Researcher: The antibody Fv covers a patch of helices and loops on a bacterial glutathione S-transferase domain protein, where charged side chains sit among nonpolar ones.

The target sequence is: MDEPIYKILADAAYEAAKSEGRFLGTSDDLRDGFIHFSAGHQVAETLAKHYAGQEDLVLLAIDPNRLGEALKWEESRGGDLFPHLYAPLDLDAIVAEAPLDLDDDNRHILPEGIA

The starting design is: VH: EVKLHQSGAELVNPGASVKISCKAPGYTSNGGLSEWVKQRPGHGLEWIGEIWPNVDDTNYNEKFKDKATFTADTSSNTAYMQLSSLTSDDSAVYYCAKQVFIYWGQGTTVTVSS VL: DIELTQSPSSMYASLGERVTITCKASQDIYGLVNWFQQKPGKSPKTLIYHSDELLDGVPSRFSGSGSGQDYSLIISSLEFEDMGIYYCLQYMSKPSTFGGGTKLELK

In silico complex, binder last:
């Protein structure tokens, strides 16, 4: 099985997506014209750079094999490849979710197995 | 400045068809959502529907599903809307938009003659 | 369909005045709302997306706020070039729908 890719999302945005049955993206995704995901090894840096200290977040694990040709791995600033989805996210592609609580140092606690 | 470029005004006979193009600049998302909107004086704005070009997925407002057909050419970053079986009620300004209404075209006026 | 009710439908305001335009949705839209301006004979121009995100190139006197069903567009100090019609639109649910517009005229 291919490794999951991940989306960090506010609880309220996830509730909106569940109510509609699909997710169009965060404000950054809308501005850029595609949904940004992280590979497992990219999650910690994404949290530190873009979500530091934020509460009420959820981590979604996504099966990349359910996303089809609209999923593209593209170079970002820094030279690494990141998964980008040029379509709405169908909620059927979500295989797991976990809350992203803060520890005593105001850092998000990651589920085990995500480095 | 980001502007979508639409094809020019159309004057057509009832019963005819018209195809409106909407070309986005290369720096916009070339596979992202394209939307279409109708505006008539005194009738406000109406969402006609949308197309996701990378997956060729279309969604139509029920009011327009027998009127409008969307296609796209991702190689040229161009979306198209064909309006068929035109009547005077179809006379309007039609706008394209992109990336969930962040960018708009200049509009295409369609006038259906009597 | 989600209905959007804008208030007021029209208004007069003086240069330098703070202007607030409201948009009320018939159900929770989770901030999935944009604001755009349209001048006579011109195409729409998006000002605010995702309830409160200012689009690049839009003057900082424009801001958006709100949550749930209640959203606002604010112009902190009205300028002559701000005359026109302002619309909210929602993309929470299909079909996307538009407010009725607010015509802003110089006093």
């Amino acid at each position: 099985m291919d490794e999951p890719i991940y989306k960090i999302l506010a609880d309220a945005a996830y509730e909106a997506a569940k109510s509609e049955g699909r997710f169009l993206g965060t404000s950054d995704d809308l501005r850029d014209g595609f949904i940004h995901f992280s590979a497992g090894h990219q999650v910690a840096e994404t949290l530190a750079k873009h979500y530091a200290g934020q509460e009420d977040l959820v981590l979604l694990a996504i099966d990349p094999n359910r996303l089809g040709e609209a999923l593209k791995w593209e170079e970002s600033r820094g030279g690494d490849l990141f998964p980008h989805l040029y379509a709405p996210l169908d909620l059927d592609a979500i295989v797991a979710e976990a809350p992203l609580d803060l520890d005593d140092d105001n850092r998000h606690i990651l589920p085990e197995g995500i480095a | 400045e980001v502007k979508l470029h639409q094809s020019g005004a159309e004057l057509v006979n009832p019963g005819a068809s018209v195809k409106i193009s909407c070309k986005a600049p290369g720096y916009t998302s070339n596979g992202g959502l394209s939307e279409w909107v109708k505006q008539r004086p005194g009738h406000g704005l109406e969402w006609i529907g949308e197309i996701w070009p990378n997956v060729d997925d279309t969604n139509y407002n029920e009011k327009f599903k027998d009127k409008a057909t969307f296609t796209a050419d991702t190689s040229s970053n161009t979306a198209y809307m064909q309006l068929s079986s035109l009547t005077s009620d179809d006379s309007a300004v039609y706008y394209c938009a992109k990336q969930v209404f962040i960018y708009w075209g200049q509009g295409t006026t369609v006038t259906v003659s009597s | 369909d989600i209905e959007l009710t804008q208030s007021p439908s029209s208004m007069y305001a003086s240069l330098g005045e703070r202007v607030t335009i409201t948009c009320k949705a018939s159900q929770d839209i989770y901030g999935l709302v944009n604001w755009f301006q349209q001048k006579p004979g011109k195409s729409p121009k998006t000002l605010i997306y995702h309830s409160d995100e200012l689009l690049d190139g839009v003057p900082s006197r424009f801001s958006g706020s709100g949550s749930g069903q209640d959203y606002s567009l604010i112009i902190s100090s009205l300028e002559f070039e701000d005359m026109g019609i302002y619309y909210c639109l929602q993309y929470m649910s299909k079909p996307s729908t538009f407010g009725g517009g607010t015509k802003l005229e110089l006093k």

What touches what?

Modeller: Every structure and binding effect here is a computed estimate, not a measurement. Numbering runs sequentially along each chain rather than by an antibody scheme.

Heavy-chain CDR-H2 lies against target Leu24 and the Tyr86 to Pro88 loop. Heavy-chain Val100 and Ile102 join light-chain Tyr91 around target Leu30, while heavy-chain Ser29 and Gln99 hydrogen-bond to nearby backbone. The light chain also covers target Ala16 and Ser27.

Researcher: In the first round, does heavy-chain E50K retain less affinity than the starting design?

Modeller: Yes, it is predicted to retain far less. Glu50 in CDR-H2 only grazes target Arg22, and with lysine there is no reliable pose. Reversing the charge probably creates repulsion near that arginine, which already has light-chain Lys94 close by. The starting design stays.

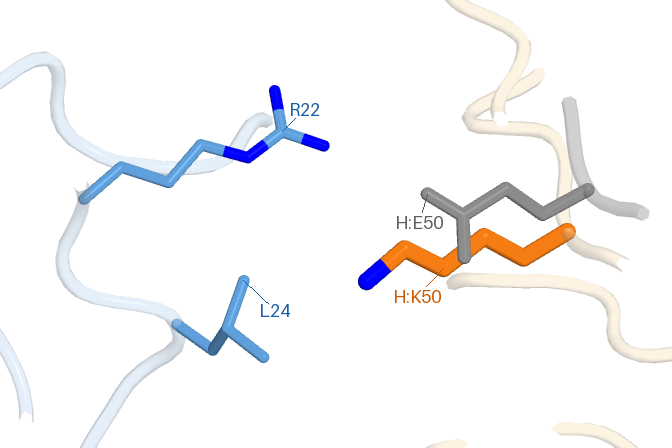
Heavy-chain E50K near target Arg22 and Leu24, with the old side chain gray, the new one orange and target residues blue. Throughout, dashed lines are the polar contacts of just the one model drawn; the discussion ignores those that don't recur across predictions.

Researcher: Does heavy-chain V100P + light-chain Y91K make the association less stable?

Modeller: Yes, much less stable in the prediction. Both original residues, in CDR-H3 and CDR-L3, rest against target Leu30, and the variant has no dependable pose. Proline may distort its loop, and lysine brings charge to a nonpolar contact, but their effects cannot be separated. Neither is kept.

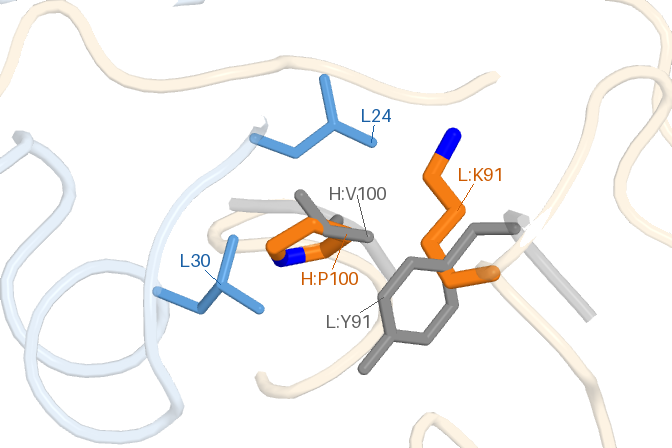
Heavy-chain V100P + light-chain Y91K, with target Leu24 and Leu30.

Researcher: Is heavy-chain N54Y likely to gain or lose affinity?

Modeller: It is predicted to gain. Asn54 in CDR-H2 touches only target Tyr86, whereas tyrosine also reaches target Ala70 and Lys72. Light-chain His50 picks up target Leu30 as well. The larger side chain plausibly covers surface that asparagine leaves open. This becomes the best design so far.

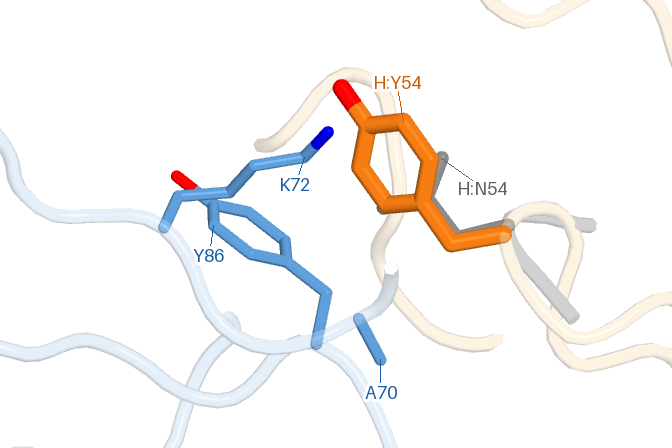
Heavy-chain N54Y, with target Ala70, Lys72 and Tyr86.

Researcher: Is light-chain H50Q a stronger or weaker binder than the best design so far?

Modeller: A weaker one, by prediction. His50 in CDR-L2 lies against target Ser27 and Leu30. Glutamine keeps both contacts and adds hydrogen bonds to the backbone of target Gly25 and Ser27, while light-chain Tyr49 gains contacts too. The contacts do not explain the loss, and histidine stays.

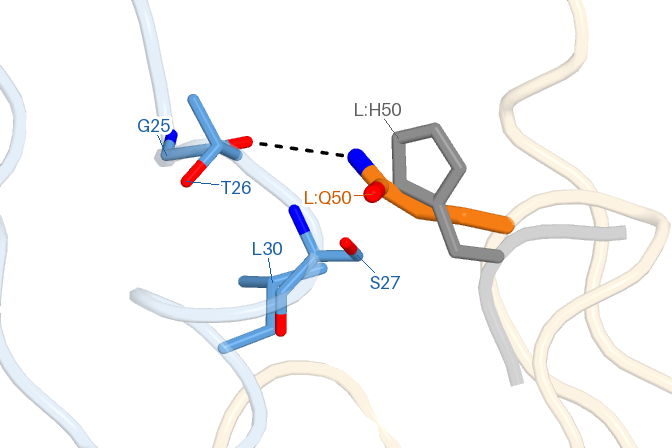
Light-chain H50Q, with target Gly25, Thr26, Ser27 and Leu30.

Researcher: Does light-chain S93R leave binding intact?

Modeller: Yes, predicted binding is essentially untouched. Ser93 in CDR-L3 hydrogen-bonds to target Glu20. Arginine forms a salt bridge there instead and hydrogen-bonds to target Ser19. The cost of desolvating and ordering a long charged side chain may cancel the benefit. Serine remains.

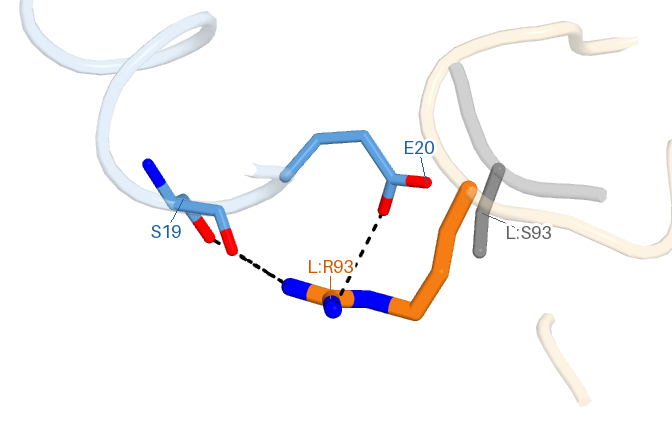
Light-chain S93R, with target Ser19 and Glu20.

Researcher: What is the verdict on light-chain H50R?

Modeller: Unfavourable; modelled binding goes down. Arginine hydrogen-bonds to target Ser27 and pairs with target Asp28, but gives up histidine's contact with target Leu30. The pose shifts, and although contacts form elsewhere, light-chain Glu53 leaves target Ser27 and light-chain Tyr30 leaves target Ala16. Taken with the glutamine result, this suggests that a compact ring fits better than a flexible polar chain. His50 stays.

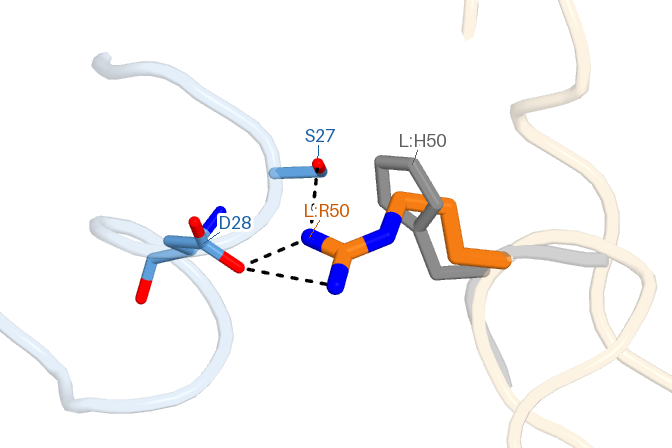
Light-chain H50R, with target Ser27 and Asp28 and the old binder laid onto the new pose.

Researcher: Does heavy-chain Y54M + V55I retain less affinity than the best design so far?

Modeller: No, it is expected to hold more. Methionine keeps tyrosine's contact with target Ala70 but drops target Lys72 and Tyr86. Isoleucine, like valine, sits against target Ala87. These nonpolar side chains may fit the two alanines more snugly, though the contacts show no obvious gain and neither substitution can take the credit alone. Both are carried forward.

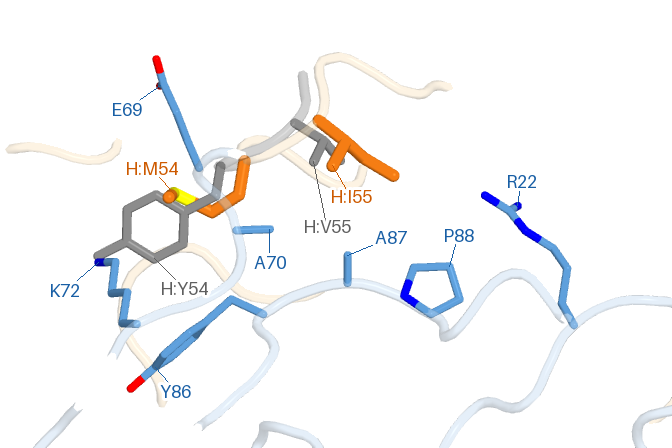
Heavy-chain Y54M + V55I, with target Arg22, Glu69, Ala70, Lys72, Tyr86, Ala87 and Pro88.

Researcher: What does heavy-chain D57E do to the stability of the association?

Modeller: The modelled association becomes more stable. Asp57 in CDR-H2 hardly reaches target Arg22, while glutamate forms a salt bridge with it. One extra methylene apparently brings the same charge within pairing distance. Glu57 joins the best design so far.

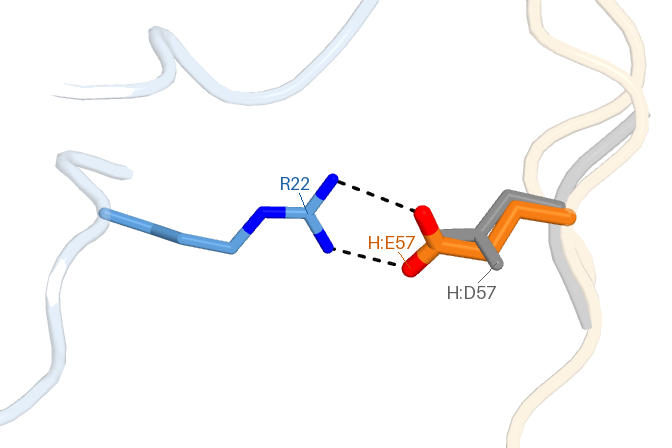
Heavy-chain D57E, with target Arg22.

Researcher: Would heavy-chain G31V + light-chain Y49N gain or lose affinity?

Modeller: It is predicted to lose. In CDR-H1, valine turns glycine's faint contact with target Tyr86 into real packing. At the light-chain framework position, asparagine keeps target Ser27 but loses tyrosine's contact with target Arg31. Other residues meet that arginine, including light-chain Glu53, which trades its hydrogen bond to target Ser27 for a salt bridge. Losing either the ring or glycine's flexibility could be responsible, and neither substitution is kept.

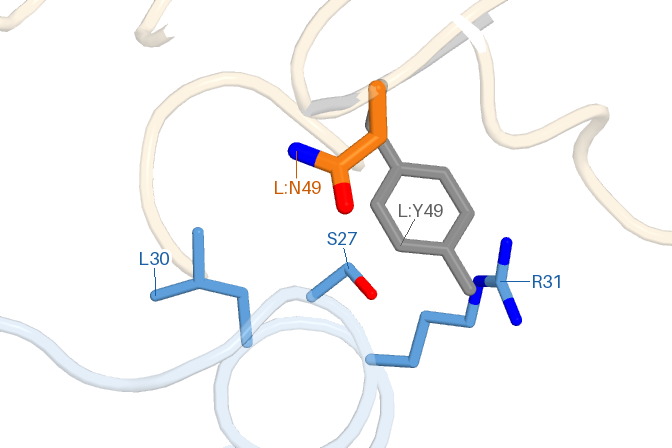
Light-chain Y49N, with target Ser27, Leu30 and Arg31.

Researcher: Which describes heavy-chain E57A + Q99L, a stronger binder or a weaker one?

Modeller: A far weaker one in the prediction. Alanine abandons the salt bridge to target Arg22. Leucine in CDR-H3 still touches target Gly33, but lacks the amide with which glutamine hydrogen-bonds to the backbone of target Leu30 and Arg31. Two polar anchors go together, so their shares of the loss are unknown. Glu57 and Gln99 stay.

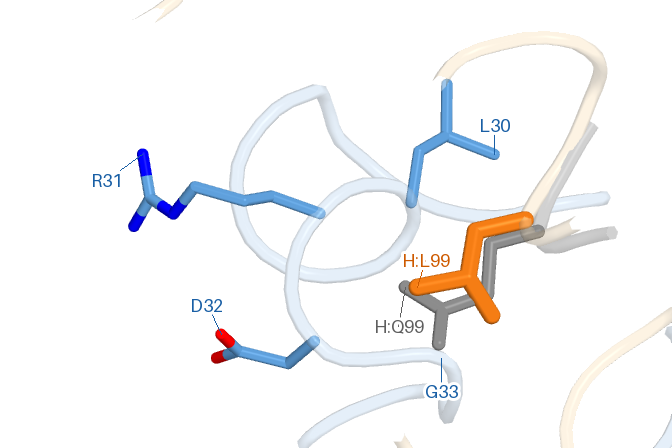
Heavy-chain Q99L, with target Leu30, Arg31, Asp32 and Gly33.

Researcher: How does binding hold up with heavy-chain M54I + Q99N?

Modeller: It is predicted to be essentially unchanged. Isoleucine keeps methionine's contact with target Ala70 and adds target Glu69 and Tyr86. Asparagine loses target Gly33 but preserves both backbone hydrogen bonds, to target Leu30 and Arg31. The amide may matter more than the length, although the substitutions could offset each other. The pair is not adopted.

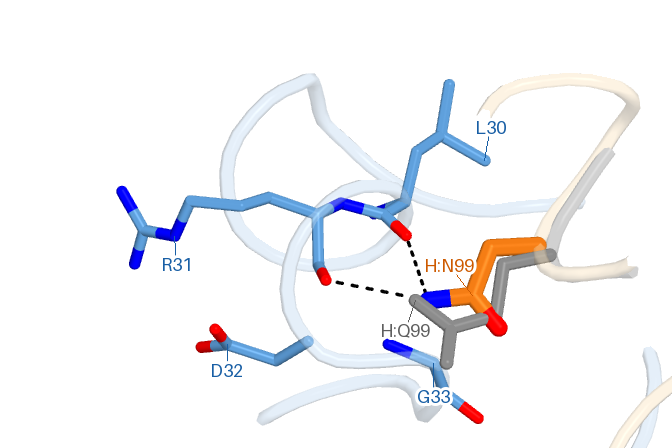
Heavy-chain Q99N, with target Leu30, Arg31, Asp32 and Gly33.

Researcher: What verdict does light-chain Y91W get?

Modeller: Unfavourable; predicted binding drops. Tyrosine sits against target Leu30, but tryptophan only brushes it. Heavy-chain Ile102 and Gln99 also lose their contacts with that leucine, and heavy-chain Trp52 leaves target Leu24. Despite new contacts nearby, the bulkier ring seems to disturb the cluster around the leucine. Tyr91 stays.

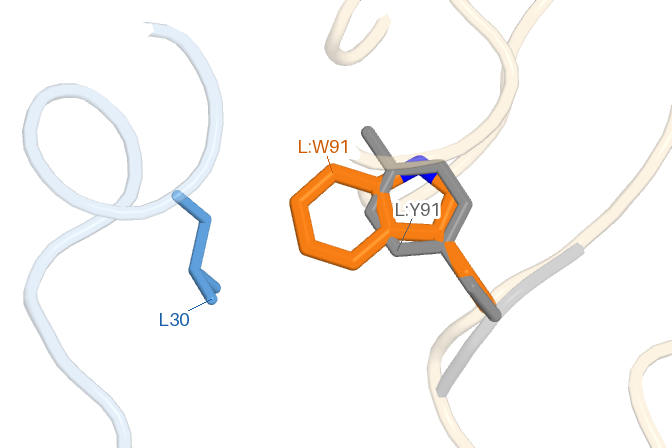
Light-chain Y91W, with target Leu30 and the old binder laid onto the new pose.

Researcher: How much affinity does heavy-chain S29Q + light-chain Y91R retain?

Modeller: Far less than the best design so far, by prediction. Glutamine in CDR-H1 keeps serine's hydrogen bond to the backbone of target Gly33 and adds target Tyr86. Arginine swaps tyrosine's contact with target Leu30 for a salt bridge to target Glu20. The pose shifts, and CDR-H2 loses target Ala70 and Ala87. I suspect the arginine, given the other results at that position, but it is not isolated. Both are dropped.

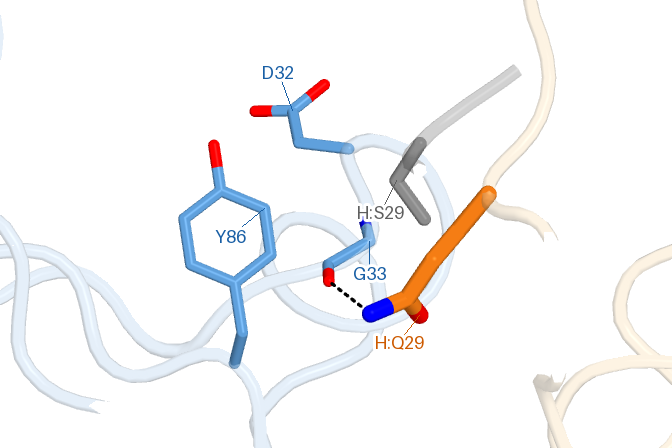
Heavy-chain S29Q, with target Asp32, Gly33 and Tyr86.

Researcher: Does light-chain Y30I change the stability of the association?

Modeller: Yes, the computed association becomes much less stable. Tyrosine and isoleucine both contact target Ala16 from CDR-L1, though light-chain Met92 loses its own contact with that alanine. The ring may support neighbouring packing, but so small a change hardly explains so large a drop. Tyr30 stays.

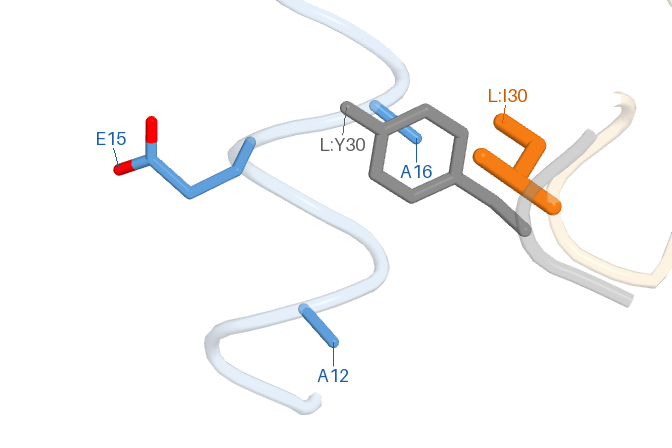
Light-chain Y30I, with target Ala12, Glu15 and Ala16.

Researcher: Is heavy-chain W52V likely to gain or lose affinity?

Modeller: Likely neither; predicted affinity holds. Valine keeps tryptophan's contacts with target Ala87 and Pro88 but not target Leu24, which heavy-chain Val100 picks up. Heavy-chain Glu50 replaces Glu57 in the salt bridge to target Arg22, while heavy-chain Ile55 and light-chain Tyr91 lose their packing. The rearrangement appears to balance out, and Trp52 is retained.

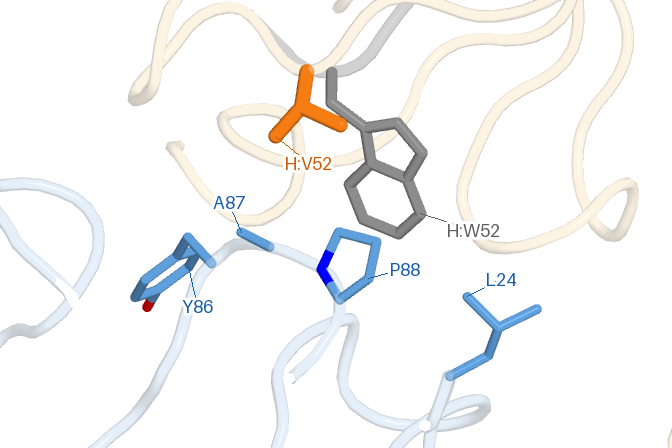
Heavy-chain W52V, with target Leu24, Tyr86, Ala87 and Pro88.

Researcher: Does heavy-chain I55T make a stronger or weaker binder?

Modeller: A weaker one, as modelled. Isoleucine rests on target Ala87, while threonine merely skims that residue and target Ala70. Heavy-chain Gln99 also loses its hydrogen bond to the backbone of target Leu30. A smaller, more polar side chain probably covers the alanine poorly. Ile55 stays.

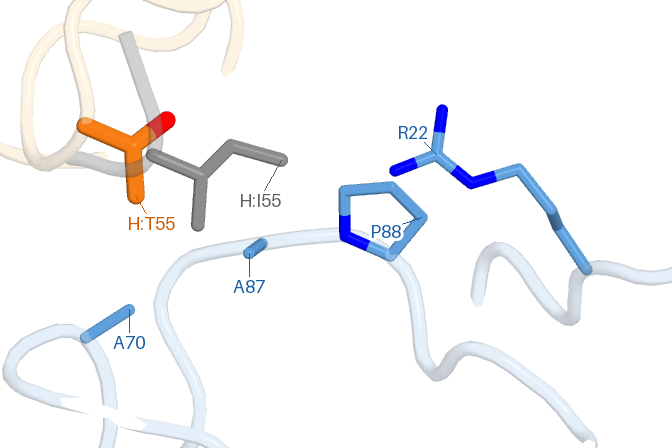
Heavy-chain I55T, with target Arg22, Ala70, Ala87 and Pro88.

Researcher: Which design is best overall?

Modeller: The one carrying heavy-chain N54M + V55I + D57E, all in CDR-H2. It is predicted to bind far better than the start, with a confidently modelled interface.

Its sequence is: VH: EVKLHQSGAELVNPGASVKISCKAPGYTSNGGLSEWVKQRPGHGLEWIGEIWPMIDETNYNEKFKDKATFTADTSSNTAYMQLSSLTSDDSAVYYCAKQVFIYWGQGTTVTVSS VL: DIELTQSPSSMYASLGERVTITCKASQDIYGLVNWFQQKPGKSPKTLIYHSDELLDGVPSRFSGSGSGQDYSLIISSLEFEDMGIYYCLQYMSKPSTFGGGTKLELK

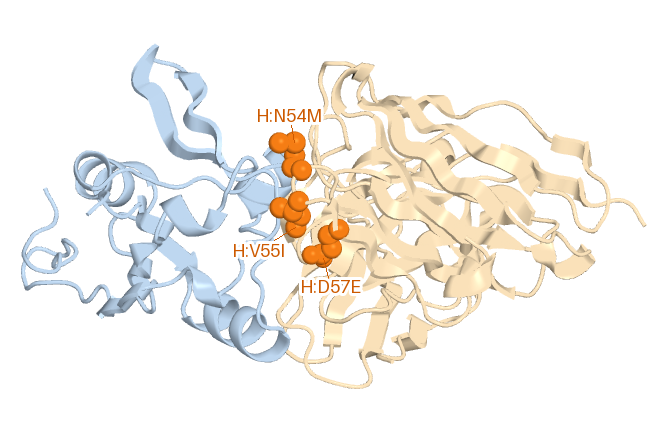
The whole final complex, with the target pale blue, the binder pale orange and the side chains that differ from the start as orange spheres.

Researcher: What does this target want from a binder?

Modeller: The predictions favor nonpolar packing held in place by a few polar anchors. Target Leu30 suits heavy-chain Val100 and Ile102 together with light-chain Tyr91 and His50. Target Ala70 and Ala87 suit hydrophobic side chains at heavy-chain 54 and 55, and target Ala16 favors tyrosine over isoleucine at light-chain 30.

Target Arg22 favors an acid long enough to reach it, such as heavy-chain Glu57. The backbone from target Leu30 to Gly33 appears to want hydrogen-bond partners, supplied by heavy-chain Ser29 and an amide at heavy-chain 99. Heavy-chain 52 and light-chain 93 tolerate the replacements tried.

The predictions argue against lysine at heavy-chain 50, threonine at heavy-chain 55, long polar chains at light-chain 50, and extra bulk or, less certainly, positive charge at light-chain 91. An added hydrogen bond or salt bridge does not by itself raise predicted affinity, so the surrounding packing needs checking too.